# Mutations in a minibinder against a DUF3368 domain-containing protein

The target is a DUF3368 domain-containing protein from Cyanophyceae.

Target sequence: MIISDTSVISNLISIDHLFLLKILYQQVIIPQAVYNELSRFYPQILDYLQQESFSMIQVKSVTDQNKVYQLQQEAKLDDGESEAIILALELKTDLLLIDERRGRSVAQRLGIRITGLLGILLGNLRIFSYKYLL

Starting binder sequence: MNFDENLTKRQYNFLKALAYLVLLAHLKRKGEKEEFEKYEKKFIEIVEKHATEKEKKVLYKFLKQIKEQ

Backbone model:
């Protein structure tokens, strides 16, 4: 189970490679605040997210909004980052995709496994080279 | 590398080159030879236009590994 913040998705869009999420992952969950942020900055993303080809991206809401609010106040994170981190804790995610510096630091201190766009790209390149190491 | 701050054009193009390599690895696994050649040309164009000599060594090493699969 993979959760993404806005930053990784927006960076994939900026390098014209959003389709890599479909190639690399069976399912990616984004919190409602991340969906709202993407809608504002990339109106065309709404068409992508509702297409069958991007049905692997699902929107989910955080259950404990009080924890989201506390995290925002204590760590000065935006809505998307705070919801992504709290949702990751609620769902016990395997991995949180996040590139923003402050959000990454907070997630790591909370014991959440994280990676960013560079980690995704380099990690997937190593997978194809794995068989030469065995 | 930090994407939430001012990335240079070279850093963005290096990441775009890495993204092309992931695509090329996928196309190689699928046996899509025509698409592989199409995107290989685009990858080489970006690398030759924007990459430093150190970046070229890393990027072409990955391409070689992909082609040897």
């Amino acid at each position: 189970m993979i959760i993404s913040d806005t930053s990784v998705i927006s960076n994939l869009i900026s390098i014209d490679h959003l389709f890599l999420l479909k190639i690399l992952y069976q399912q990616v969950i984004i919190p409602q605040a991340v969906y709202n942020e993407l809608s504002r900055f990339y109106p065309q993303i709404l068409d992508y997210l509702q297409q069958e080809s991007f049905s692997m991206i699902q929107v989910k809401s955080v259950t404990d909004q009080n924890k989201v609010y506390q995290l925002q106040q204590e760590a000065k994170l935006d809505d998307g980052e705070s919801e992504a981190i709290i949702l990751a804790l609620e769902l016990k995610t395997d991995l949180l995709l996040i590139d923003e510096r402050r959000g990454r630091s907070v997630a790591q201190r909370l014991g959440i496994r994280i990676t960013g766009l560079l980690g995704i790209l380099l990690g997937n390149l190593r997978i194809f080279s794995y068989k030469y190491l065995l | 590398m930090n994407f939430d701050e001012n990335l240079t054009k070279r850093q963005y193009n290096f990441l775009k080159a890495l993204a092309y390599l992931v695509l090329l690895a996928h196309l190689k696994r699928k046996g899509e030879k025509e698409e592989f050649e199409k995107y290989e040309k685009k990858f080489i164009e970006i690398v030759e236009k924007h990459a430093t000599e150190k970046e070229k060594k890393v990027l072409y090493k990955f391409l070689k590994q992909i082609k040897e699969q």

All structures and binding effects described here are computed rather than measured.

## 1. Leucine in place of Gln69

Once leucine is introduced in place of Gln69, the binder is predicted to become neither appreciably tighter nor weaker. This terminal loop residue only grazes target Phe128 and Tyr132, and leucine finds no lasting partner. Binder Val22 also loses its contact with target Leu20. Extra hydrophobicity at the chain end appears to offer little, and the starting design remains the baseline.

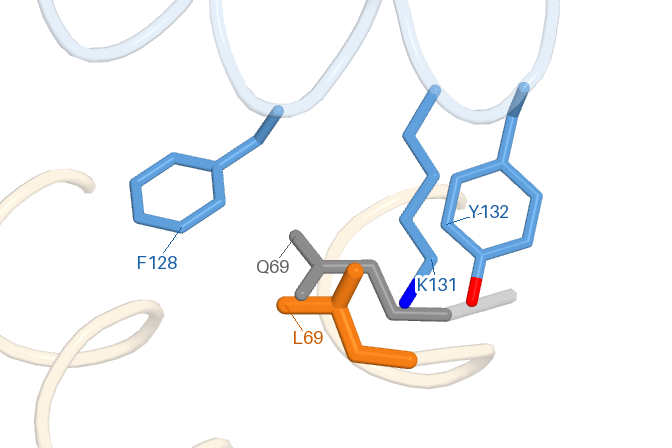
Leucine (orange) in place of binder Gln69 (gray), with target Phe128, Lys131 and Tyr132 (blue). Here and below, any dashes link polar atoms that lie close in one sampled model; the discussion ignores those that don't recur across predictions.

## 2. Tyrosine in place of Leu7

With tyrosine in place of Leu7, the binder is expected to bind the target far more tightly. Leucine, in the loop before helix 1, makes no persistent contact with the target. Tyrosine rests against target Asn11 and Asp99 and hydrogen-bonds to Asp99, while binder Leu15 gains contact with target Leu117. The ring probably supplies reach and packing surface, and the hydroxyl suits a polar patch that leucine cannot satisfy. This candidate becomes the baseline.

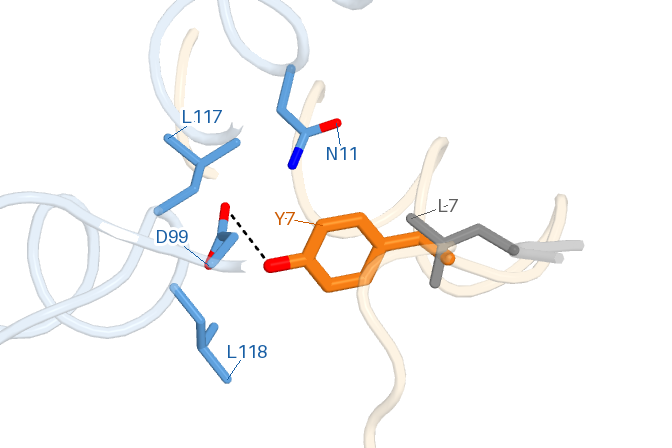
Tyrosine in place of binder Leu7, with target Asn11, Asp99, Leu117 and Leu118.

## 3. Serine in place of Asn2

With serine in place of Asn2, the modelled binder holds the target about as tightly as the baseline does. Neither polar side chain engages the target consistently from this loop position. Binder Leu18 loses contact with target Leu122 at no evident cost, and the baseline is unchanged.

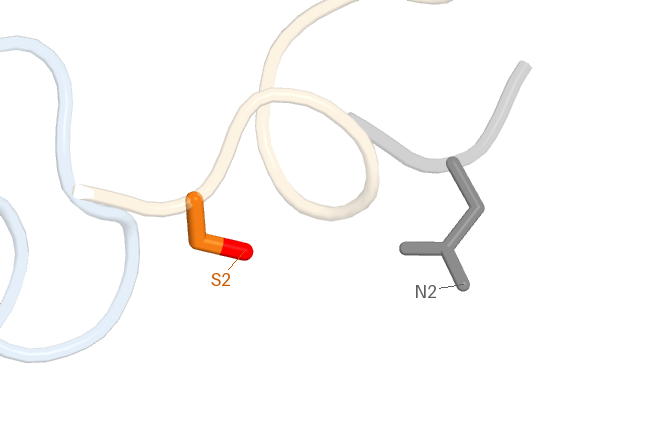
Serine in place of binder Asn2, with the old binder superimposed on the new pose and no target residue near enough to draw.

## 4. Tyrosine in place of His26

Tyrosine in place of His26 is predicted to be essentially neutral for affinity. In helix 1, either ring lies against target Ile23, so tyrosine seems to repeat what histidine already does. A new contact between binder Phe62 and target Ile127 brings no clear benefit, and His26 is retained.

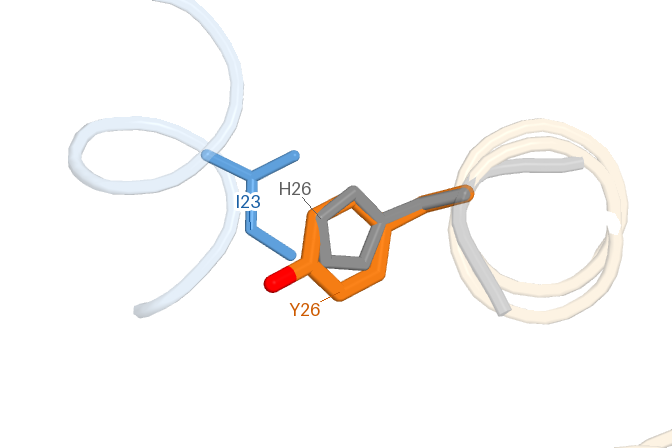
Tyrosine in place of binder His26, with target Ile23.

## 5. Asparagine in place of Ala19

The computed outcome of asparagine in place of Ala19 is a large loss in target engagement. Alanine, in helix 1, sits against target His17 and Leu121. The mutant cannot be placed reliably on the target, so its contacts are unknown. A plausible inference is that the space around the alanine methyl group is too tight for an amide side chain. The baseline stands.

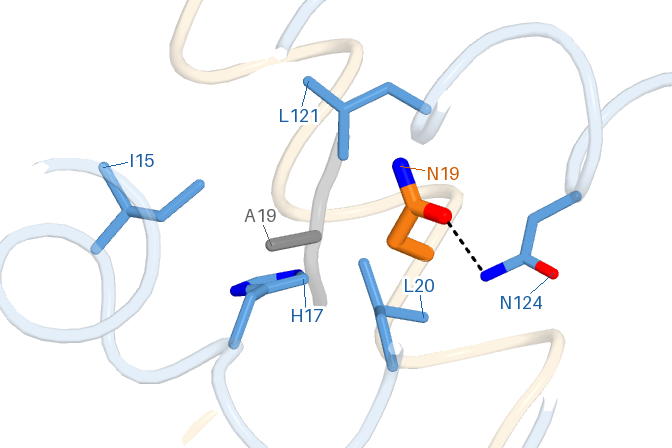
Asparagine in place of binder Ala19, with target Ile15, His17, Leu20, Leu121 and Asn124.

## 6. Glutamate in place of Gln65

For the variant with glutamate in place of Gln65, predicted affinity holds steady. Glutamine in helix 3 only brushes target Ser129, and glutamate meets target Ile127 just as lightly. Binder Leu15 loses contact with target Leu117. The position appears too peripheral for the added charge to matter, and the mutation is not kept.

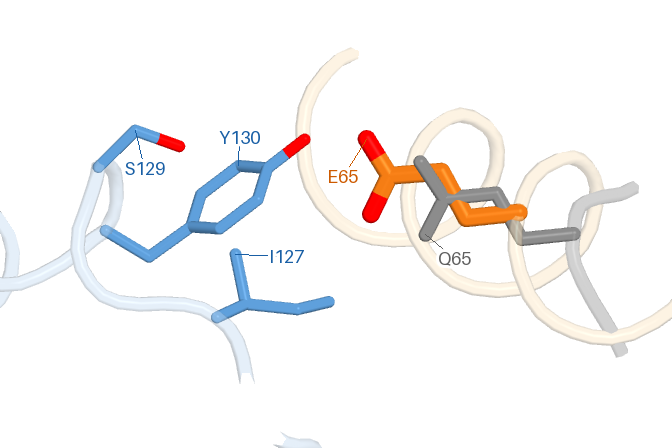
Glutamate in place of binder Gln65, with target Ile127, Ser129 and Tyr130.

## 7. Methionine in place of Ala19

Once methionine is introduced in place of Ala19, the binder is predicted to become much weaker. The fit of alanine against target His17 and Leu121 gives way to a complex with no dependable arrangement. Methionine is flexible and nonpolar, so its similarity in outcome to asparagine suggests a problem of size more than of polarity. The baseline keeps alanine.

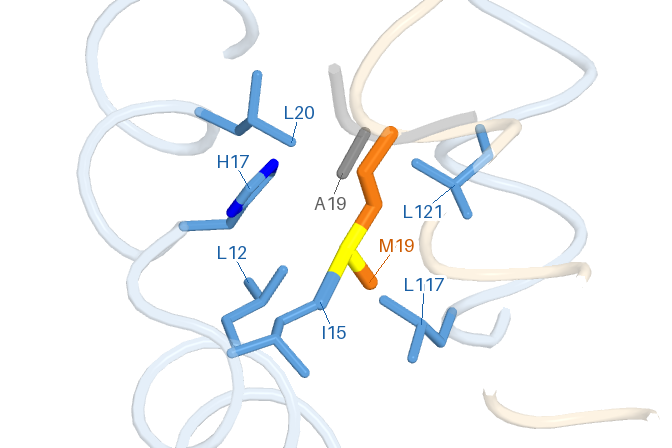
Methionine in place of binder Ala19, with target Leu12, Ile15, His17, Leu20, Leu117 and Leu121.

## 8. Leucine in place of Ala19

With leucine in place of Ala19, the binder is expected to bind far less tightly. No trustworthy binding mode emerges to show what replaces the contacts with target His17 and Leu121. Although leucine is chemically suited to a leucine partner, its branched side chain may hold helix 1 away from the surface. The mutation is discarded.

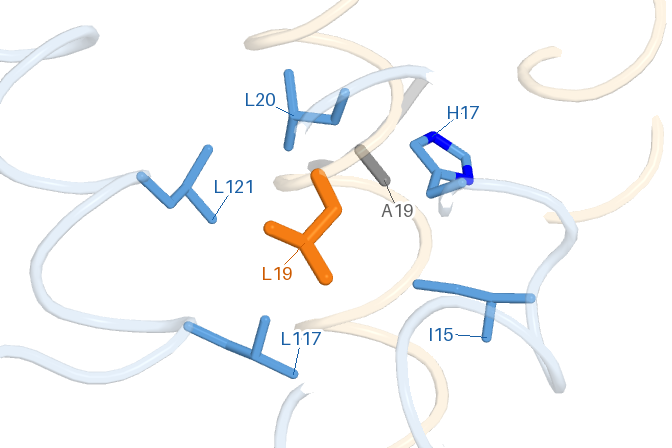
Leucine in place of binder Ala19, with target Ile15, His17, Leu20, Leu117 and Leu121.

## 9. Tryptophan in place of Leu21

With tryptophan in place of Leu21, the modelled binder holds the target much more loosely than the baseline does. Leucine makes an aliphatic contact from helix 1 to target Leu125, whereas the placement of the mutant is uncertain. The broad, rigid indole may not fit this site, although no contacts are available to confirm it. Leu21 stays.

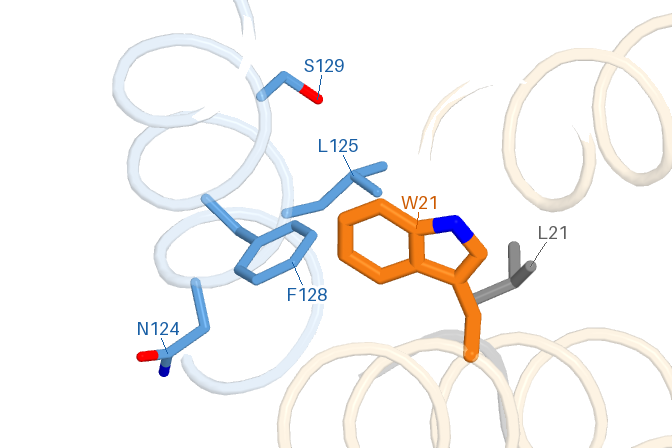
Tryptophan in place of binder Leu21, with target Asn124, Leu125, Phe128 and Ser129.

## 10. Phenylalanine in place of Lys16

Phenylalanine in place of Lys16 sharply reduces predicted affinity. This helix 1 lysine lies against target Ile15, and the mutant has no well-defined position on the target. Lysine combines a flexible hydrocarbon stem with a positive tip, which plausibly suits target Ile15 and the acidic Asp16 that follows it. A rigid, neutral ring offers neither that flexibility nor the charge. The baseline is retained.

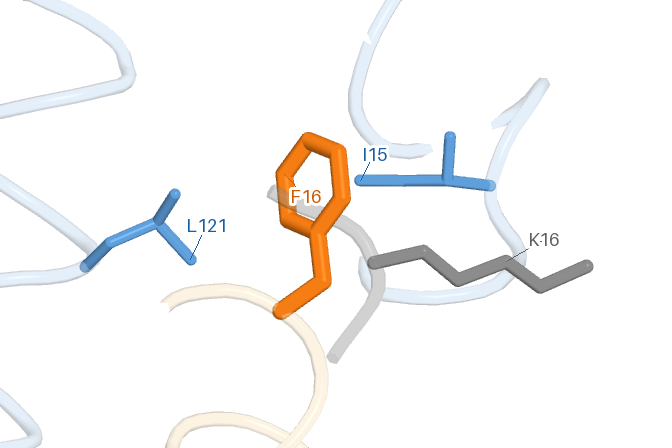
Phenylalanine in place of binder Lys16, with target Ile15 and Leu121.

## 11. Phenylalanine in place of Leu23

The computed outcome of phenylalanine in place of Leu23 is an improvement in target engagement. Leucine in helix 1 contacts target Phe19, and phenylalanine keeps that partner while extending to target Leu20 and Ile23. Binder Tyr39, in helix 2, also gains a hydrogen bond to target His17. Fuller coverage of the hydrophobic patch probably helps, and the hydrogen bond may contribute. This candidate, carrying Tyr7 and Phe23, becomes the baseline.

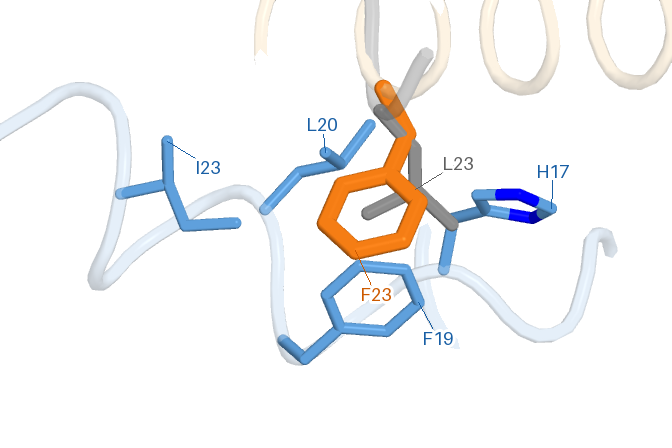
Phenylalanine in place of binder Leu23, with target His17, Phe19, Leu20 and Ile23.

## 12. Serine in place of Asn2, with Phe23 present

With serine in place of Asn2 on the new baseline, predicted affinity holds steady. Asparagine has no stable partner on the target, and serine only skims target Ser10. As in candidate 3, this loop position seems to contribute little, and Asn2 remains.

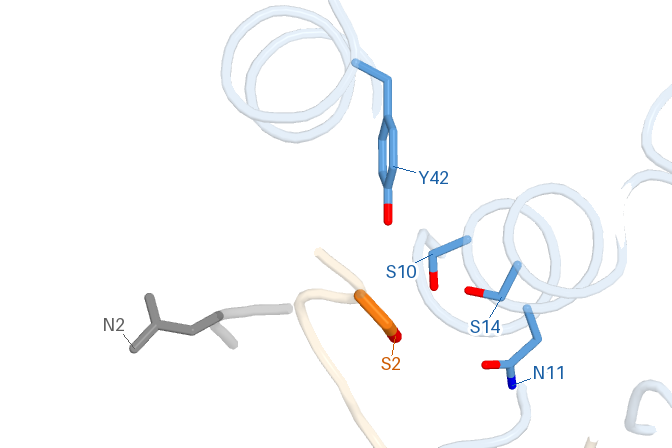
Serine in place of binder Asn2, with the old binder superimposed on the new pose beside target Ser10, Asn11, Ser14 and Tyr42.

## 13. Glutamate in place of Gln65, with Phe23 present

Once glutamate is introduced in place of Gln65, the binder is predicted to become neither noticeably tighter nor weaker. Glutamine now makes a glancing contact with target Phe128, while glutamate makes none that persists. There is apparently little to lose at this edge of the interface, and the baseline is unchanged.

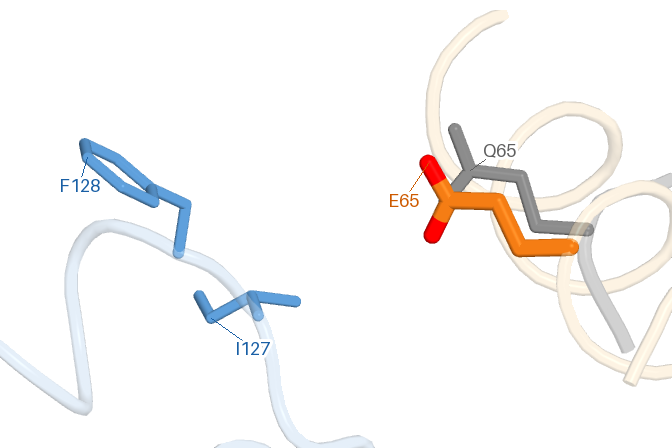
Glutamate in place of binder Gln65, with target Ile127 and Phe128.

## 14. Serine in place of Ala19

With serine in place of Ala19, the binder is expected to bind far less tightly. Serine preserves the contacts with target His17 and Leu121 and adds a hydrogen bond to His17, but the surrounding interface rearranges. Binder Tyr39 loses its own hydrogen bond to that histidine, and binder Phe23 loses contact with target Leu20. Binder Lys16 gains contact with target His17 but gives up a salt bridge to target Asp16.

Even an added hydroxyl appears to crowd this site, and it may compete with binder Tyr39 for the histidine. A new hydrogen bond need not repay the interactions it displaces. Ala19 is kept.

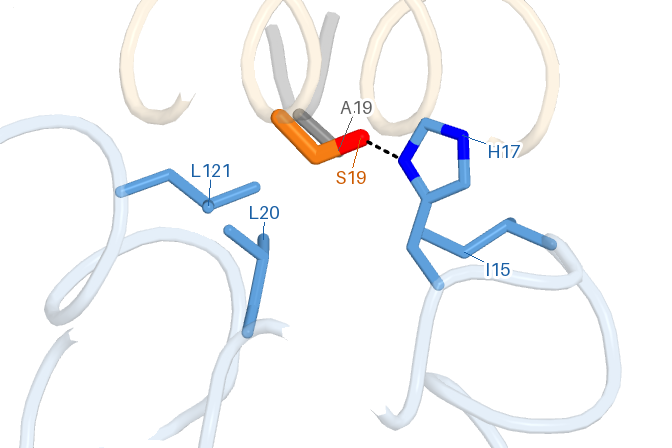
Serine in place of binder Ala19, with target Ile15, His17, Leu20 and Leu121.

## 15. Tyrosine in place of Leu21

With tyrosine in place of Leu21, the modelled binder holds the target much more loosely than the baseline does. Both residues meet target Leu125. Elsewhere, binder Tyr39 gains packing against target His17, and binder Tyr12 loses contact with target Ser14. These shifts do not readily explain so large a loss, but together with candidate 9 the result suggests that bulky aromatics suit this position poorly. The baseline keeps leucine.

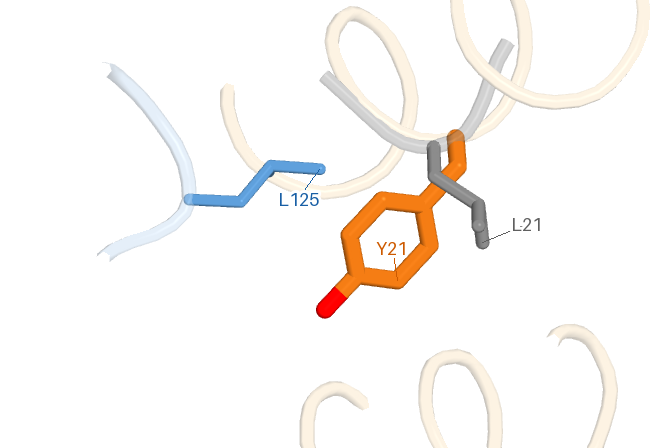
Tyrosine in place of binder Leu21, with target Leu125.

## 16. Isoleucine in place of Phe62

Isoleucine in place of Phe62 is predicted to be roughly neutral for affinity. Phenylalanine in helix 3 contacts target Leu125, and isoleucine reaches both that residue and target Ile127. Binder Asp4 also settles against target Glu100, and binder Tyr39 against target His17. Added contacts need not be favorable, particularly between acidic side chains, and the mutation is not carried forward.

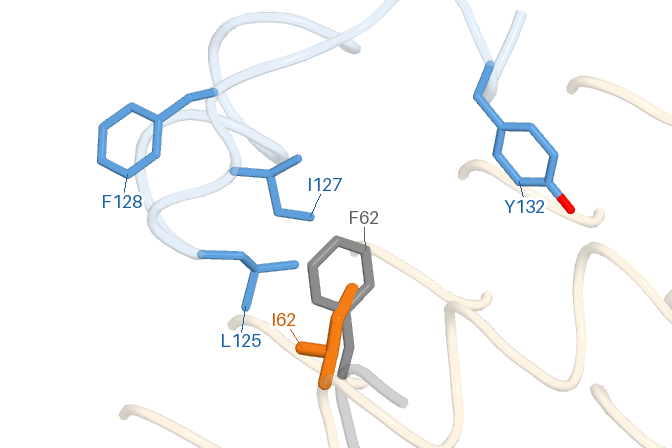
Isoleucine in place of binder Phe62, with target Leu125, Ile127, Phe128 and Tyr132.

## 17. Leucine in place of Phe62

For the variant with leucine in place of Phe62, computed affinity stays about the same. The side chain exchanges target Leu125 for Ile127, and binder Leu18 loses contact with target Leu122. One hydrophobic partner seems able to stand in for another here. The baseline retains Phe62.

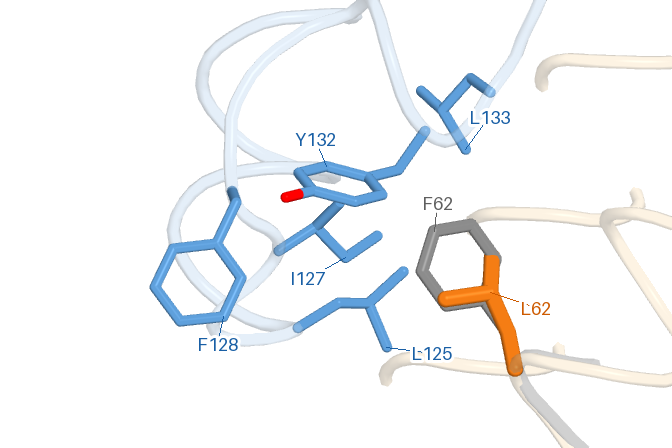
Leucine in place of binder Phe62, with target Leu125, Ile127, Phe128, Tyr132 and Leu133.

## Final design

The best design overall is candidate 11, with tyrosine in place of Leu7 and phenylalanine in place of Leu23. It is predicted to bind far more tightly than the starting design, and its interface is modelled with confidence.

Final binder sequence: MNFDENYTKRQYNFLKALAYLVFLAHLKRKGEKEEFEKYEKKFIEIVEKHATEKEKKVLYKFLKQIKEQ

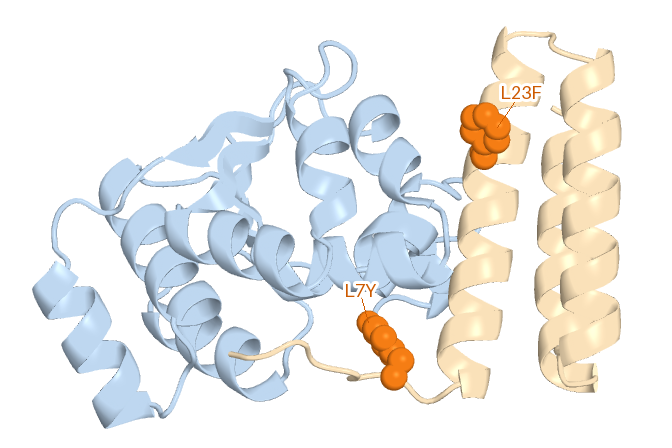
The final complex, with the target in pale blue, the binder in pale orange and the mutated binder side chains Tyr7 and Phe23 as orange spheres.

## What the predictions favor

The predictions favor a largely hydrophobic face on binder helix 1. Binder Leu15 and Leu18 cover target Leu117, Leu118, Leu121 and Leu122, while binder Val22 lies among target Leu20, Leu24, Leu121, Asn124 and Leu125. At the polar margin, binder Tyr12 meets target Asn11 and Ser14, and binder Tyr20 and Tyr39 meet target His17. None of these binder positions is mutated here, so their roles rest on modelled contacts alone.

Aromatic residues are favored where they reach additional target surface. Tyrosine at binder position 7 gives the larger predicted gain, combining packing with a hydrogen bond to target Asp99. Phenylalanine at position 23 suits the hydrophobic patch of target Phe19, Leu20 and Ile23. Binder position 26 accepts histidine or tyrosine, and position 62 accepts phenylalanine, isoleucine or leucine. The mutations tried at peripheral positions 2, 65 and 69 make little difference.

Elsewhere on helix 1, the predictions are restrictive. They favor lysine at position 16, where it can lie against target Ile15 and pair with target Asp16, alanine at position 19, and leucine at position 21. The changes to avoid are phenylalanine at position 16, bulky aromatics at position 21, and enlargement of the side chain at position 19, even to serine.